Substitutions in an antibody Fv against an excisionase family protein

The target was an excisionase family DNA binding protein from Sphingomonadales.

Target sequence: MKPYSTPEKLPCPAYLPVEPVSVRIPTAVKLTGLSRSTIYNLIRSGDLDTAKVGSVTLIPVDSLRRFVDSRRIKSE

Starting antibody Fv, numbered sequentially along each chain: VH: QITLKESGPTLVKPTQTLTLTCTFSGFSFSEDGVIVSWIRQPPGKALEWLASIYYDDDKRYNPSLKSRLTVTKDTSKNQVVLTMTNMDPVDTATYYCARAKYNLMSYWGQGTLVTVSS VL: DIQMTQSPSSLSTSVGDRVTITCRASQDISNYVAWYQQKPGKAPKLLIYDANNLQSGVASRFSGSGSGTDFTFTISSLQPEDVATYFCQQDYSDPWTFGQGTKLEIK

Folding the sequences together gives this model.
Amino acid sequence: MKPYSTPEKLPCPAYLPVEPVSVRIPTAVKLTGLSRSTIYNLIRSGDLDTAKVGSVTLIPVDSLRRFVDSRRIKSE
Amino acid sequence: QITLKESGPTLVKPTQTLTLTCTFSGFSFSEDGVIVSWIRQPPGKALEWLASIYYDDDKRYNPSLKSRLTVTKDTSKNQVVLTMTNMDPVDTATYYCARAKYNLMSYWGQGTLVTVSS
Amino acid sequence: DIQMTQSPSSLSTSVGDRVTITCRASQDISNYVAWYQQKPGKAPKLLIYDANNLQSGVASRFSGSGSGTDFTFTISSLQPEDVATYFCQQDYSDPWTFGQGTKLEIK
Repeated sequence: MKPYSTPEKLPCPAYLPVEPVSVRIPTAVKLTGLSRSTIYNLIRSGDLDTAKVGSVTLIPVDSLRRFVDSRRIKSE
Repeated sequence: QITLKESGPTLVKPTQTLTLTCTFSGFSFSEDGVIVSWIRQPPGKALEWLASIYYDDDKRYNPSLKSRLTVTKDTSKNQVVLTMTNMDPVDTATYYCARAKYNLMSYWGQGTLVTVSS
Repeated sequence: DIQMTQSPSSLSTSVGDRVTITCRASQDISNYVAWYQQKPGKAPKLLIYDANNLQSGVASRFSGSGSGTDFTFTISSLQPEDVATYFCQQDYSDPWTFGQGTKLEIK
């Protein structure tokens, strides 16, 4: 007589490190160290790209990286 | 089709608390980047920003007035409420609510004149 | 607080003339300046944002320029309907602040 088996629950996705493709505005504030007002102004000016999903505004992470990189001050 | 309208008392006595309601249509706080702001203008004088309430319920106040101001929203009624305590005759002004998106105040209510006198 | 100092305080000129109004910020605010038109008894109407961007539905005779601390608003050819008070505003940082205004009249 075979014992029954109970399927193991998979780990919650929150345990896995994930590199995001895009972020919402509060996370963009945390990642950049810029104020929310500055992030808003950069969205308005087009200096940061956005994607709309319904009412949600997403900022691609590569857009944040390009912006910060473009503002680097070389020490030389 | 975005509209905002201010409502509340037009006359208050010194020391009283002013409560103004902004009723709006054509947008909602479900939209990221939406802000409703309160701005006043004393007769013949410059505009003065008072407070903003953000789509995520964050609130900002003019530091010179912060102890007197409270802003709240009711998303189900499409309303924003401003409360200003300890009114004084120098607070006589037209009070506007405006909708901003990413800080840009593109839509304004018609304003309401509030007179503070004995 | 960032002070916005506007000049002139009033201006009287003729239809068809070029109008120039200036605004100076008390500190570098990049290009984060807006310009508004306000007619008596009416709310302000946004004309220009980010120093030089024309708001949708606004006539092309209106323009803006400048960055840093010095900003200019221009009406290329004044029309009768342009009689109003004009304000600059910074949205660089809290508190948002406005210029004192320029009252524009026709001779």

All the structures and outcomes here were predicted by computation, and none was measured in an experiment.

1. I'd call heavy-chain D32R a loser for predicted binding, far behind the starting design, our baseline. Asp32, in CDR-H1, had formed a salt bridge with target Arg24, rested against target Val56 and hydrogen-bonded to the target backbone at Ser55 and Thr57. The mutant could not be placed reliably, but a long, positive side chain would presumably be repelled by Arg24.

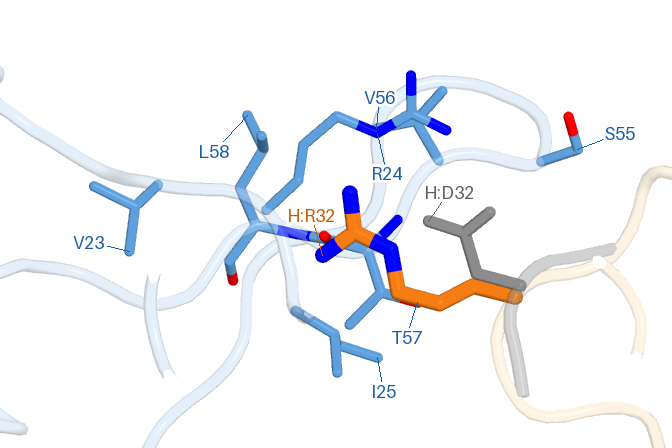
Heavy-chain D32R overlaid on the baseline pose, with the old side chain gray, the new one orange and target residues, including Arg24, Ser55, Val56 and Thr57, blue. Each close-up shows one of several predicted models, with close polar atoms joined by dashes; the text goes by what most predictions agree on, which may be fewer bonds.

2. With heavy-chain D58W, the predicted binding was weaker than that of the baseline. Asp58, in CDR-H2, had lain against Arg36 on a target helix and paired with its charge. The mutant's pose was uncertain. Tryptophan can stack on arginine, but here it apparently could not make up for a salt bridge.

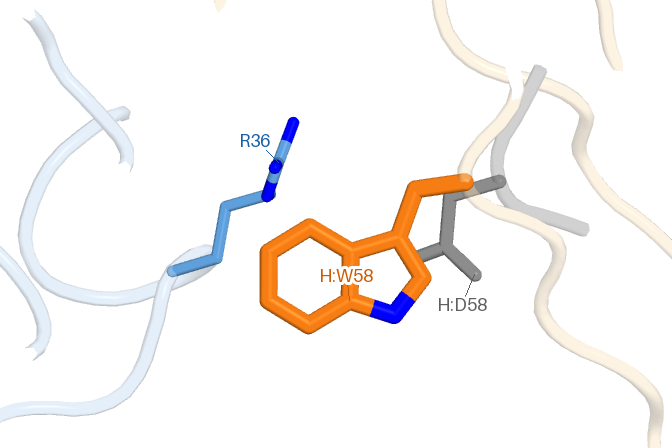
Heavy-chain D58W, shown with target Arg36.

3. Benchmarked against the baseline, the heavy-chain Y102Q mutant ranked far lower for predicted binding. Tyr102, in CDR-H3, had nestled among target Ile25, Tyr40 and Ile43, hydrogen-bonding to target Thr57 and, through its backbone, to target Arg44. No dependable pose emerged for the mutant. I suspect that a flexible, polar glutamine was a poor match for this largely hydrophobic patch.

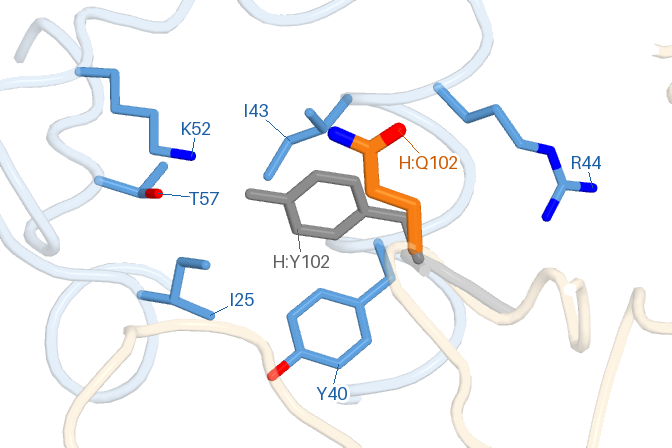
Heavy-chain Y102Q among target Ile25, Tyr40, Ile43, Arg44 and Thr57.

4. The predicted outcome of heavy-chain G in place of aspartate, D32G, was a complex far less stable than the baseline. Glycine left no side chain to pair with target Arg24 or to reach the backbone of target Thr57, and it may also have loosened CDR-H1. The new contacts were too uncertain to read.

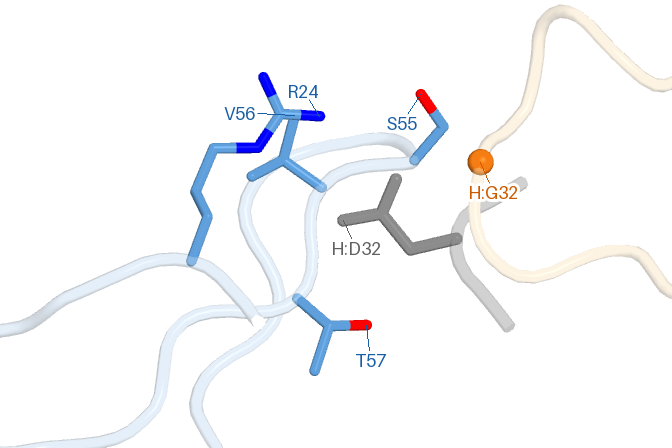
Heavy-chain D32G overlaid on the baseline pose, with target Arg24, Ser55, Val56 and Thr57.

5. Due to light-chain D50I, the modelled interaction was undermined relative to the baseline. Asp50, in CDR-L2, had made a salt bridge with target Arg44, which isoleucine cannot do. Losing that charge pair was the likely cost, although the mutant gave no trustworthy structure in which to check.

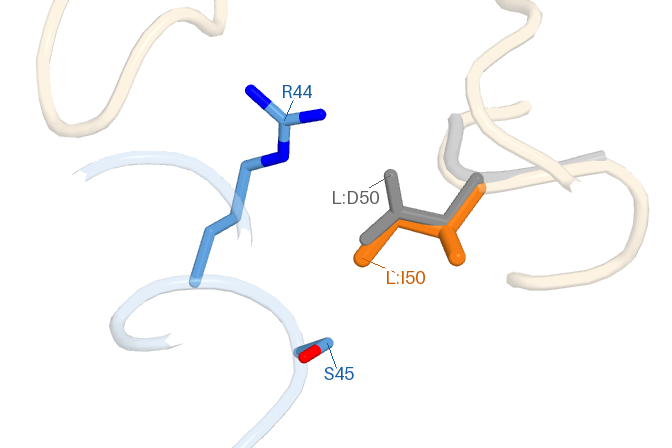
Light-chain D50I overlaid on the baseline pose, with target Arg44 and Ser45.

6. Consider light-chain D91T, which improved predicted binding over the baseline. Asp91, in CDR-L3, had made a salt bridge with target Arg44 and a hydrogen bond from its backbone to target Asn41. Threonine kept the hydrogen bond and gave up the salt bridge, while the backbone of neighbouring light-chain Tyr92 gained a bond to Asn41. Perhaps the charge was dispensable because light-chain Asp50 already served Arg44, and threonine let the loop settle better against the helix. This mutant became the baseline.

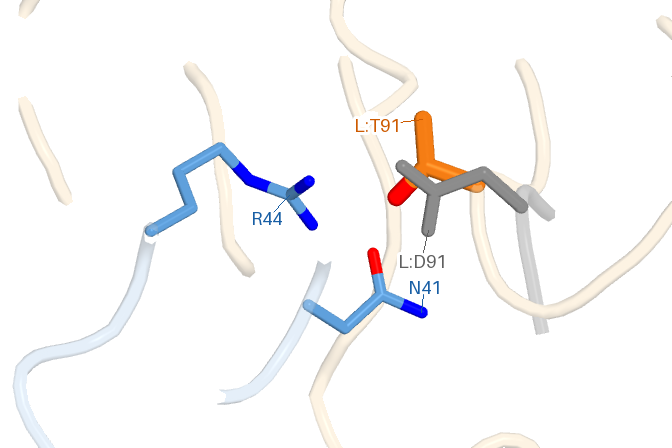
Light-chain D91T, shown with target Asn41 and Arg44.

7. I'd call heavy-chain Y54R a loser for predicted binding, by a wide margin against the new baseline. The ring of Tyr54, in CDR-H2, had leaned on target Arg36 and Tyr40. Where the arginine would sit remained unclear, but it probably sacrificed that flat packing surface while bringing a like charge up to Arg36.

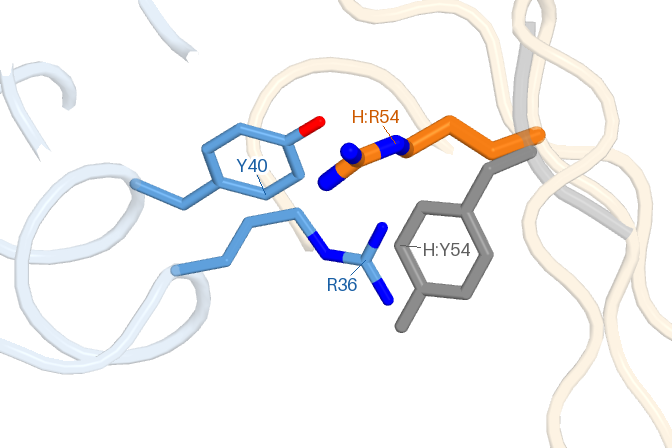
Heavy-chain Y54R overlaid on the baseline pose, with target Arg36 and Tyr40.

8. For the heavy-chain G33I mutant, the computed binding was much weaker than that of the baseline. Gly33, in CDR-H1, had only grazed target Tyr40, and the mutant had no reliable pose, so the contacts did not explain the drop. There may have been no room for a branched side chain, or the loop may have needed glycine's backbone freedom to position heavy-chain Asp32.

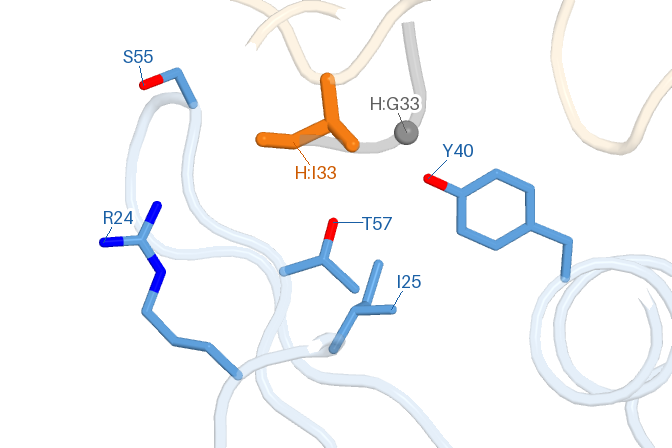
Heavy-chain G33I overlaid on the baseline pose, with target Arg24, Ile25, Tyr40, Ser55 and Thr57.

9. Set against the baseline, heavy-chain L104D ranked far lower for predicted binding. Leu104, in CDR-H3, had lain alongside target Arg44. Aspartate still touched that arginine but formed no salt bridge, and light-chain Tyr92 lost its backbone hydrogen bond to target Asn41. My reading is that the carboxylate paid the cost of shedding water without gaining a well-placed partner, whereas leucine had supplied useful nonpolar packing.

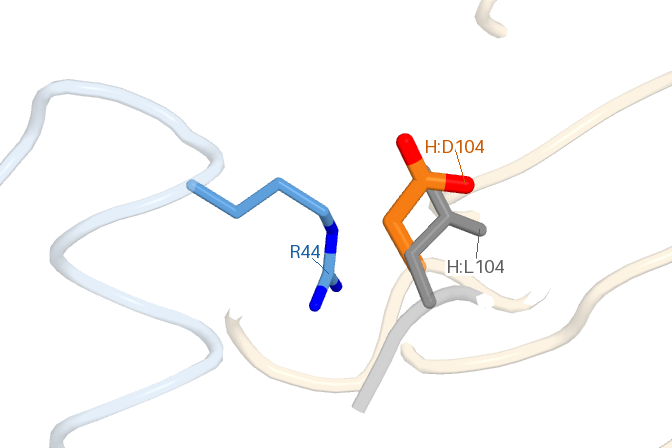
Heavy-chain L104D, shown with target Arg44.

10. The outcome of heavy-chain Y102V was a predicted destabilization of the baseline complex. Valine kept contact with target Tyr40 and Ile43 and retained the backbone bond to target Arg44, against which both it and light-chain Tyr49 now packed. However, it no longer reached target Ile25 or Thr57. It seemed to offer suitable hydrophobic chemistry in a side chain too short to span the patch.

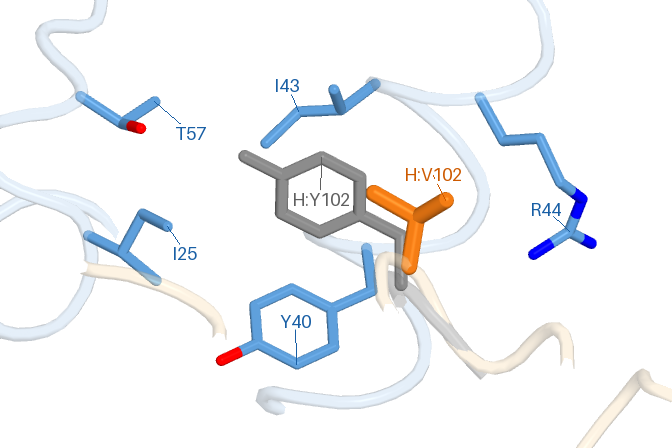
Heavy-chain Y102V among target Ile25, Tyr40, Ile43, Arg44 and Thr57.

11. Due to heavy-chain D32N, the predicted interaction was severely undermined compared with the baseline, and the mutant's placement was uncertain. Asparagine is about the size of aspartate and can still form hydrogen bonds, but it is neutral. That so modest a change cost so much pointed to the carboxylate itself, with its salt bridge to target Arg24 and its bond to the backbone of target Thr57.

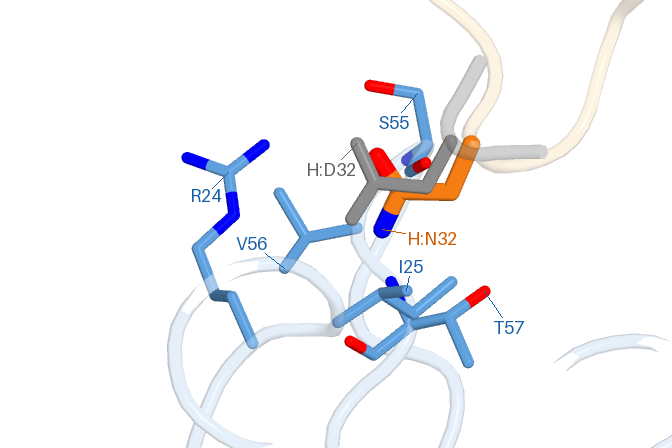
Heavy-chain D32N overlaid on the baseline pose, with target Arg24, Ser55, Val56 and Thr57.

12. Consider heavy-chain N103M, which left predicted binding much worse than the baseline's. Asn103, in CDR-H3, had rested on target Tyr40 while hydrogen-bonding to target Asn41 and the backbone of target Ser37. Methionine preserved only the Tyr40 contact, though light-chain Tyr49 picked up contact with target Arg44. This stretch of helix appeared to reward a compact amide able to satisfy its polar groups.

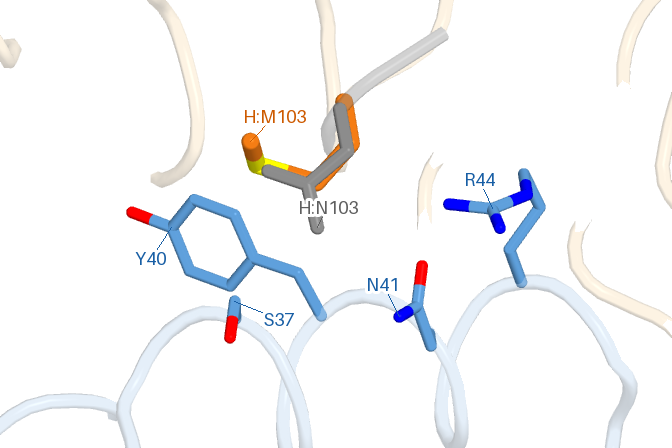
Heavy-chain N103M, shown with target Ser37, Tyr40, Asn41 and Arg44.

13. I'd call heavy-chain D32W a loser for computed binding, far below the baseline. No credible pose was found, but tryptophan removed the charge facing target Arg24 and may have crowded the target strand at Val56 and Thr57. Since arginine, glycine and asparagine had also fared very poorly, the missing aspartate was the simplest shared explanation.

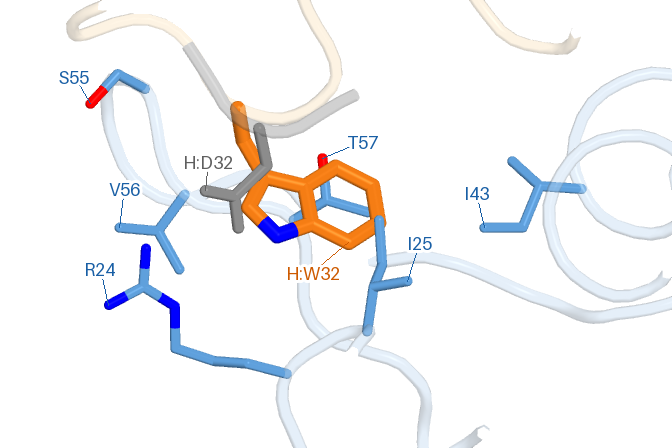
Heavy-chain D32W overlaid on the baseline pose, with target Arg24, Ile25, Ser55, Val56 and Thr57.

14. With heavy-chain Y55D, the predicted binding was stronger than that of the baseline. Tyr55, in CDR-H2, had merely brushed target Ile25, Pro26 and Tyr40, and aspartate kept only a faint contact with Tyr40. No new bond accounted for the gain. An extra negative charge may simply have suited a target surface bearing Arg24 and Arg36. The substitution joined light-chain D91T in the baseline.

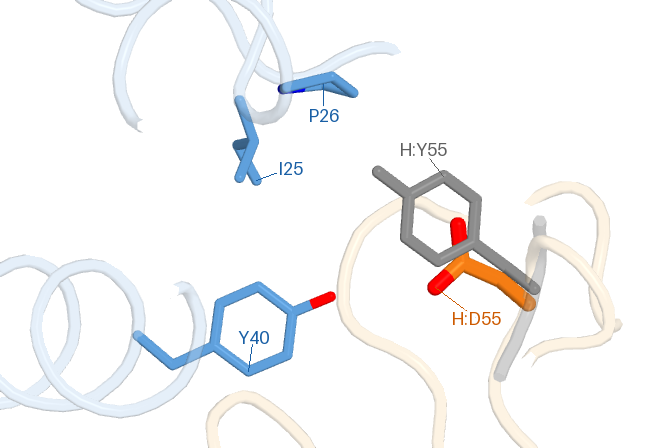
Heavy-chain Y55D, shown with target Ile25, Pro26 and Tyr40.

15. Benchmarked against this baseline, heavy-chain Y102A ranked far lower for predicted binding. Alanine touched target Tyr40 and Arg44 and kept the backbone bond to Arg44, but lost tyrosine's contacts with target Ile43 and Thr57. Elsewhere, heavy-chain Asp55 gained a salt bridge with target Arg36, heavy-chain Asp58 stopped packing against that arginine, and heavy-chain Asn103 and light-chain Tyr92 lost hydrogen bonds to target Ser37. Removing the ring probably left the patch underfilled and let the surrounding loops shift.

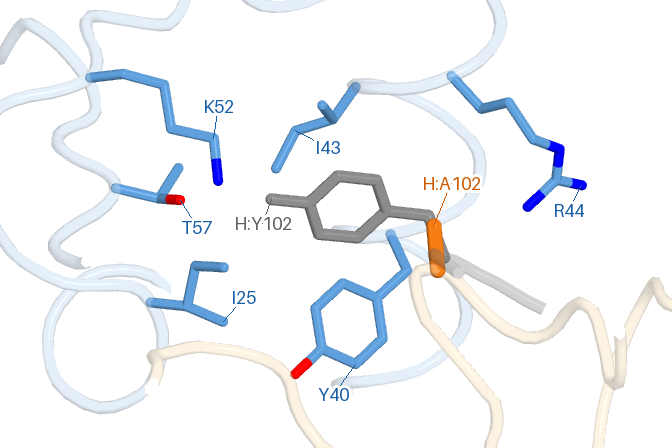
Heavy-chain Y102A among target Ile25, Tyr40, Ile43, Arg44 and Thr57.

16. The outcome of heavy-chain Y102F was a complex predicted to be more stable than the baseline. Without the hydroxyl, the hydrogen bond to target Thr57 disappeared, but the ring now sat against target Ile25 and Thr57 as well as Tyr40 and Ile43. The backbone bond to target Arg44 remained. Taken with glutamine, valine and alanine, this suggested that filling the patch with a large hydrophobic ring mattered more than the hydroxyl's bond. The substitution was kept.

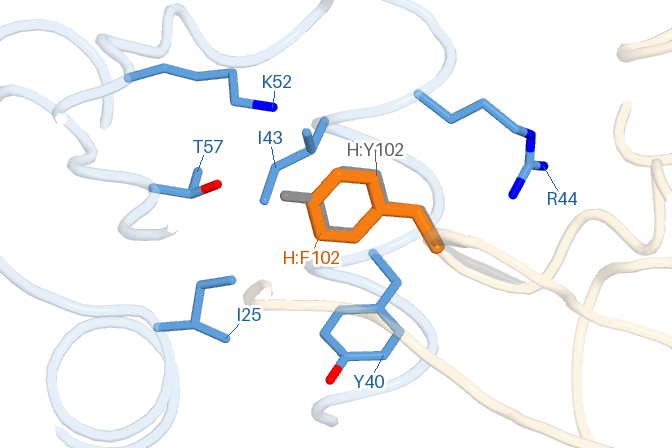
Heavy-chain Y102F among target Ile25, Tyr40, Ile43, Arg44 and Thr57.

The best design overall combined heavy-chain Y55D/Y102F with light-chain D91T. Its predicted binding was far better than that of the starting design, and its interface was modelled with confidence.

Final sequence: VH: QITLKESGPTLVKPTQTLTLTCTFSGFSFSEDGVIVSWIRQPPGKALEWLASIYDDDDKRYNPSLKSRLTVTKDTSKNQVVLTMTNMDPVDTATYYCARAKFNLMSYWGQGTLVTVSS VL: DIQMTQSPSSLSTSVGDRVTITCRASQDISNYVAWYQQKPGKAPKLLIYDANNLQSGVASRFSGSGSGTDFTFTISSLQPEDVATYFCQQTYSDPWTFGQGTKLEIK

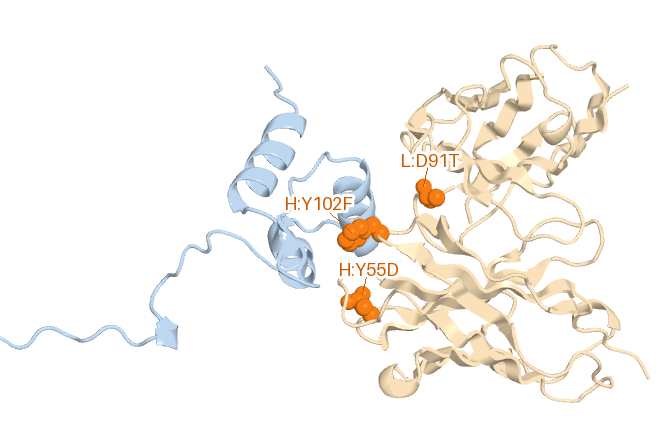
The whole final complex, with the target pale blue, the binder pale orange and the side chains of heavy-chain Y55D/Y102F and light-chain D91T as orange spheres.

So what did this target want from a binder? At the patch formed by target Ile25, Tyr40 and Ile43, the predictions favored an aromatic ring at heavy-chain position 102, with phenylalanine the best of those tried. Around it, they favored keeping heavy-chain Tyr54 against target Arg36 and Tyr40, nonpolar heavy-chain Leu104 against target Arg44, and the amide of heavy-chain Asn103 bonded to target Ser37 and Asn41.

They also favored well-placed aspartates facing the target's arginines: above all heavy-chain Asp32 for Arg24, then heavy-chain Asp58 for Arg36 and light-chain Asp50 for Arg44. Aspartate was preferred to tyrosine at heavy-chain position 55 too, for less certain reasons. Yet more negative charge did not always help. At light-chain position 91 the preference was for neutral threonine, which in the final model hydrogen-bonded to target Arg44 and, through its backbone, to target Asn41.

On these predictions, the changes to avoid were replacing the aspartates at heavy-chain positions 32 and 58 or light-chain position 50 and, within the heavy chain, adding bulk at Gly33, putting a positive charge at position 54 or a negative one at 104, removing the ring at 102, and trading the amide at 103 for a hydrophobic side chain.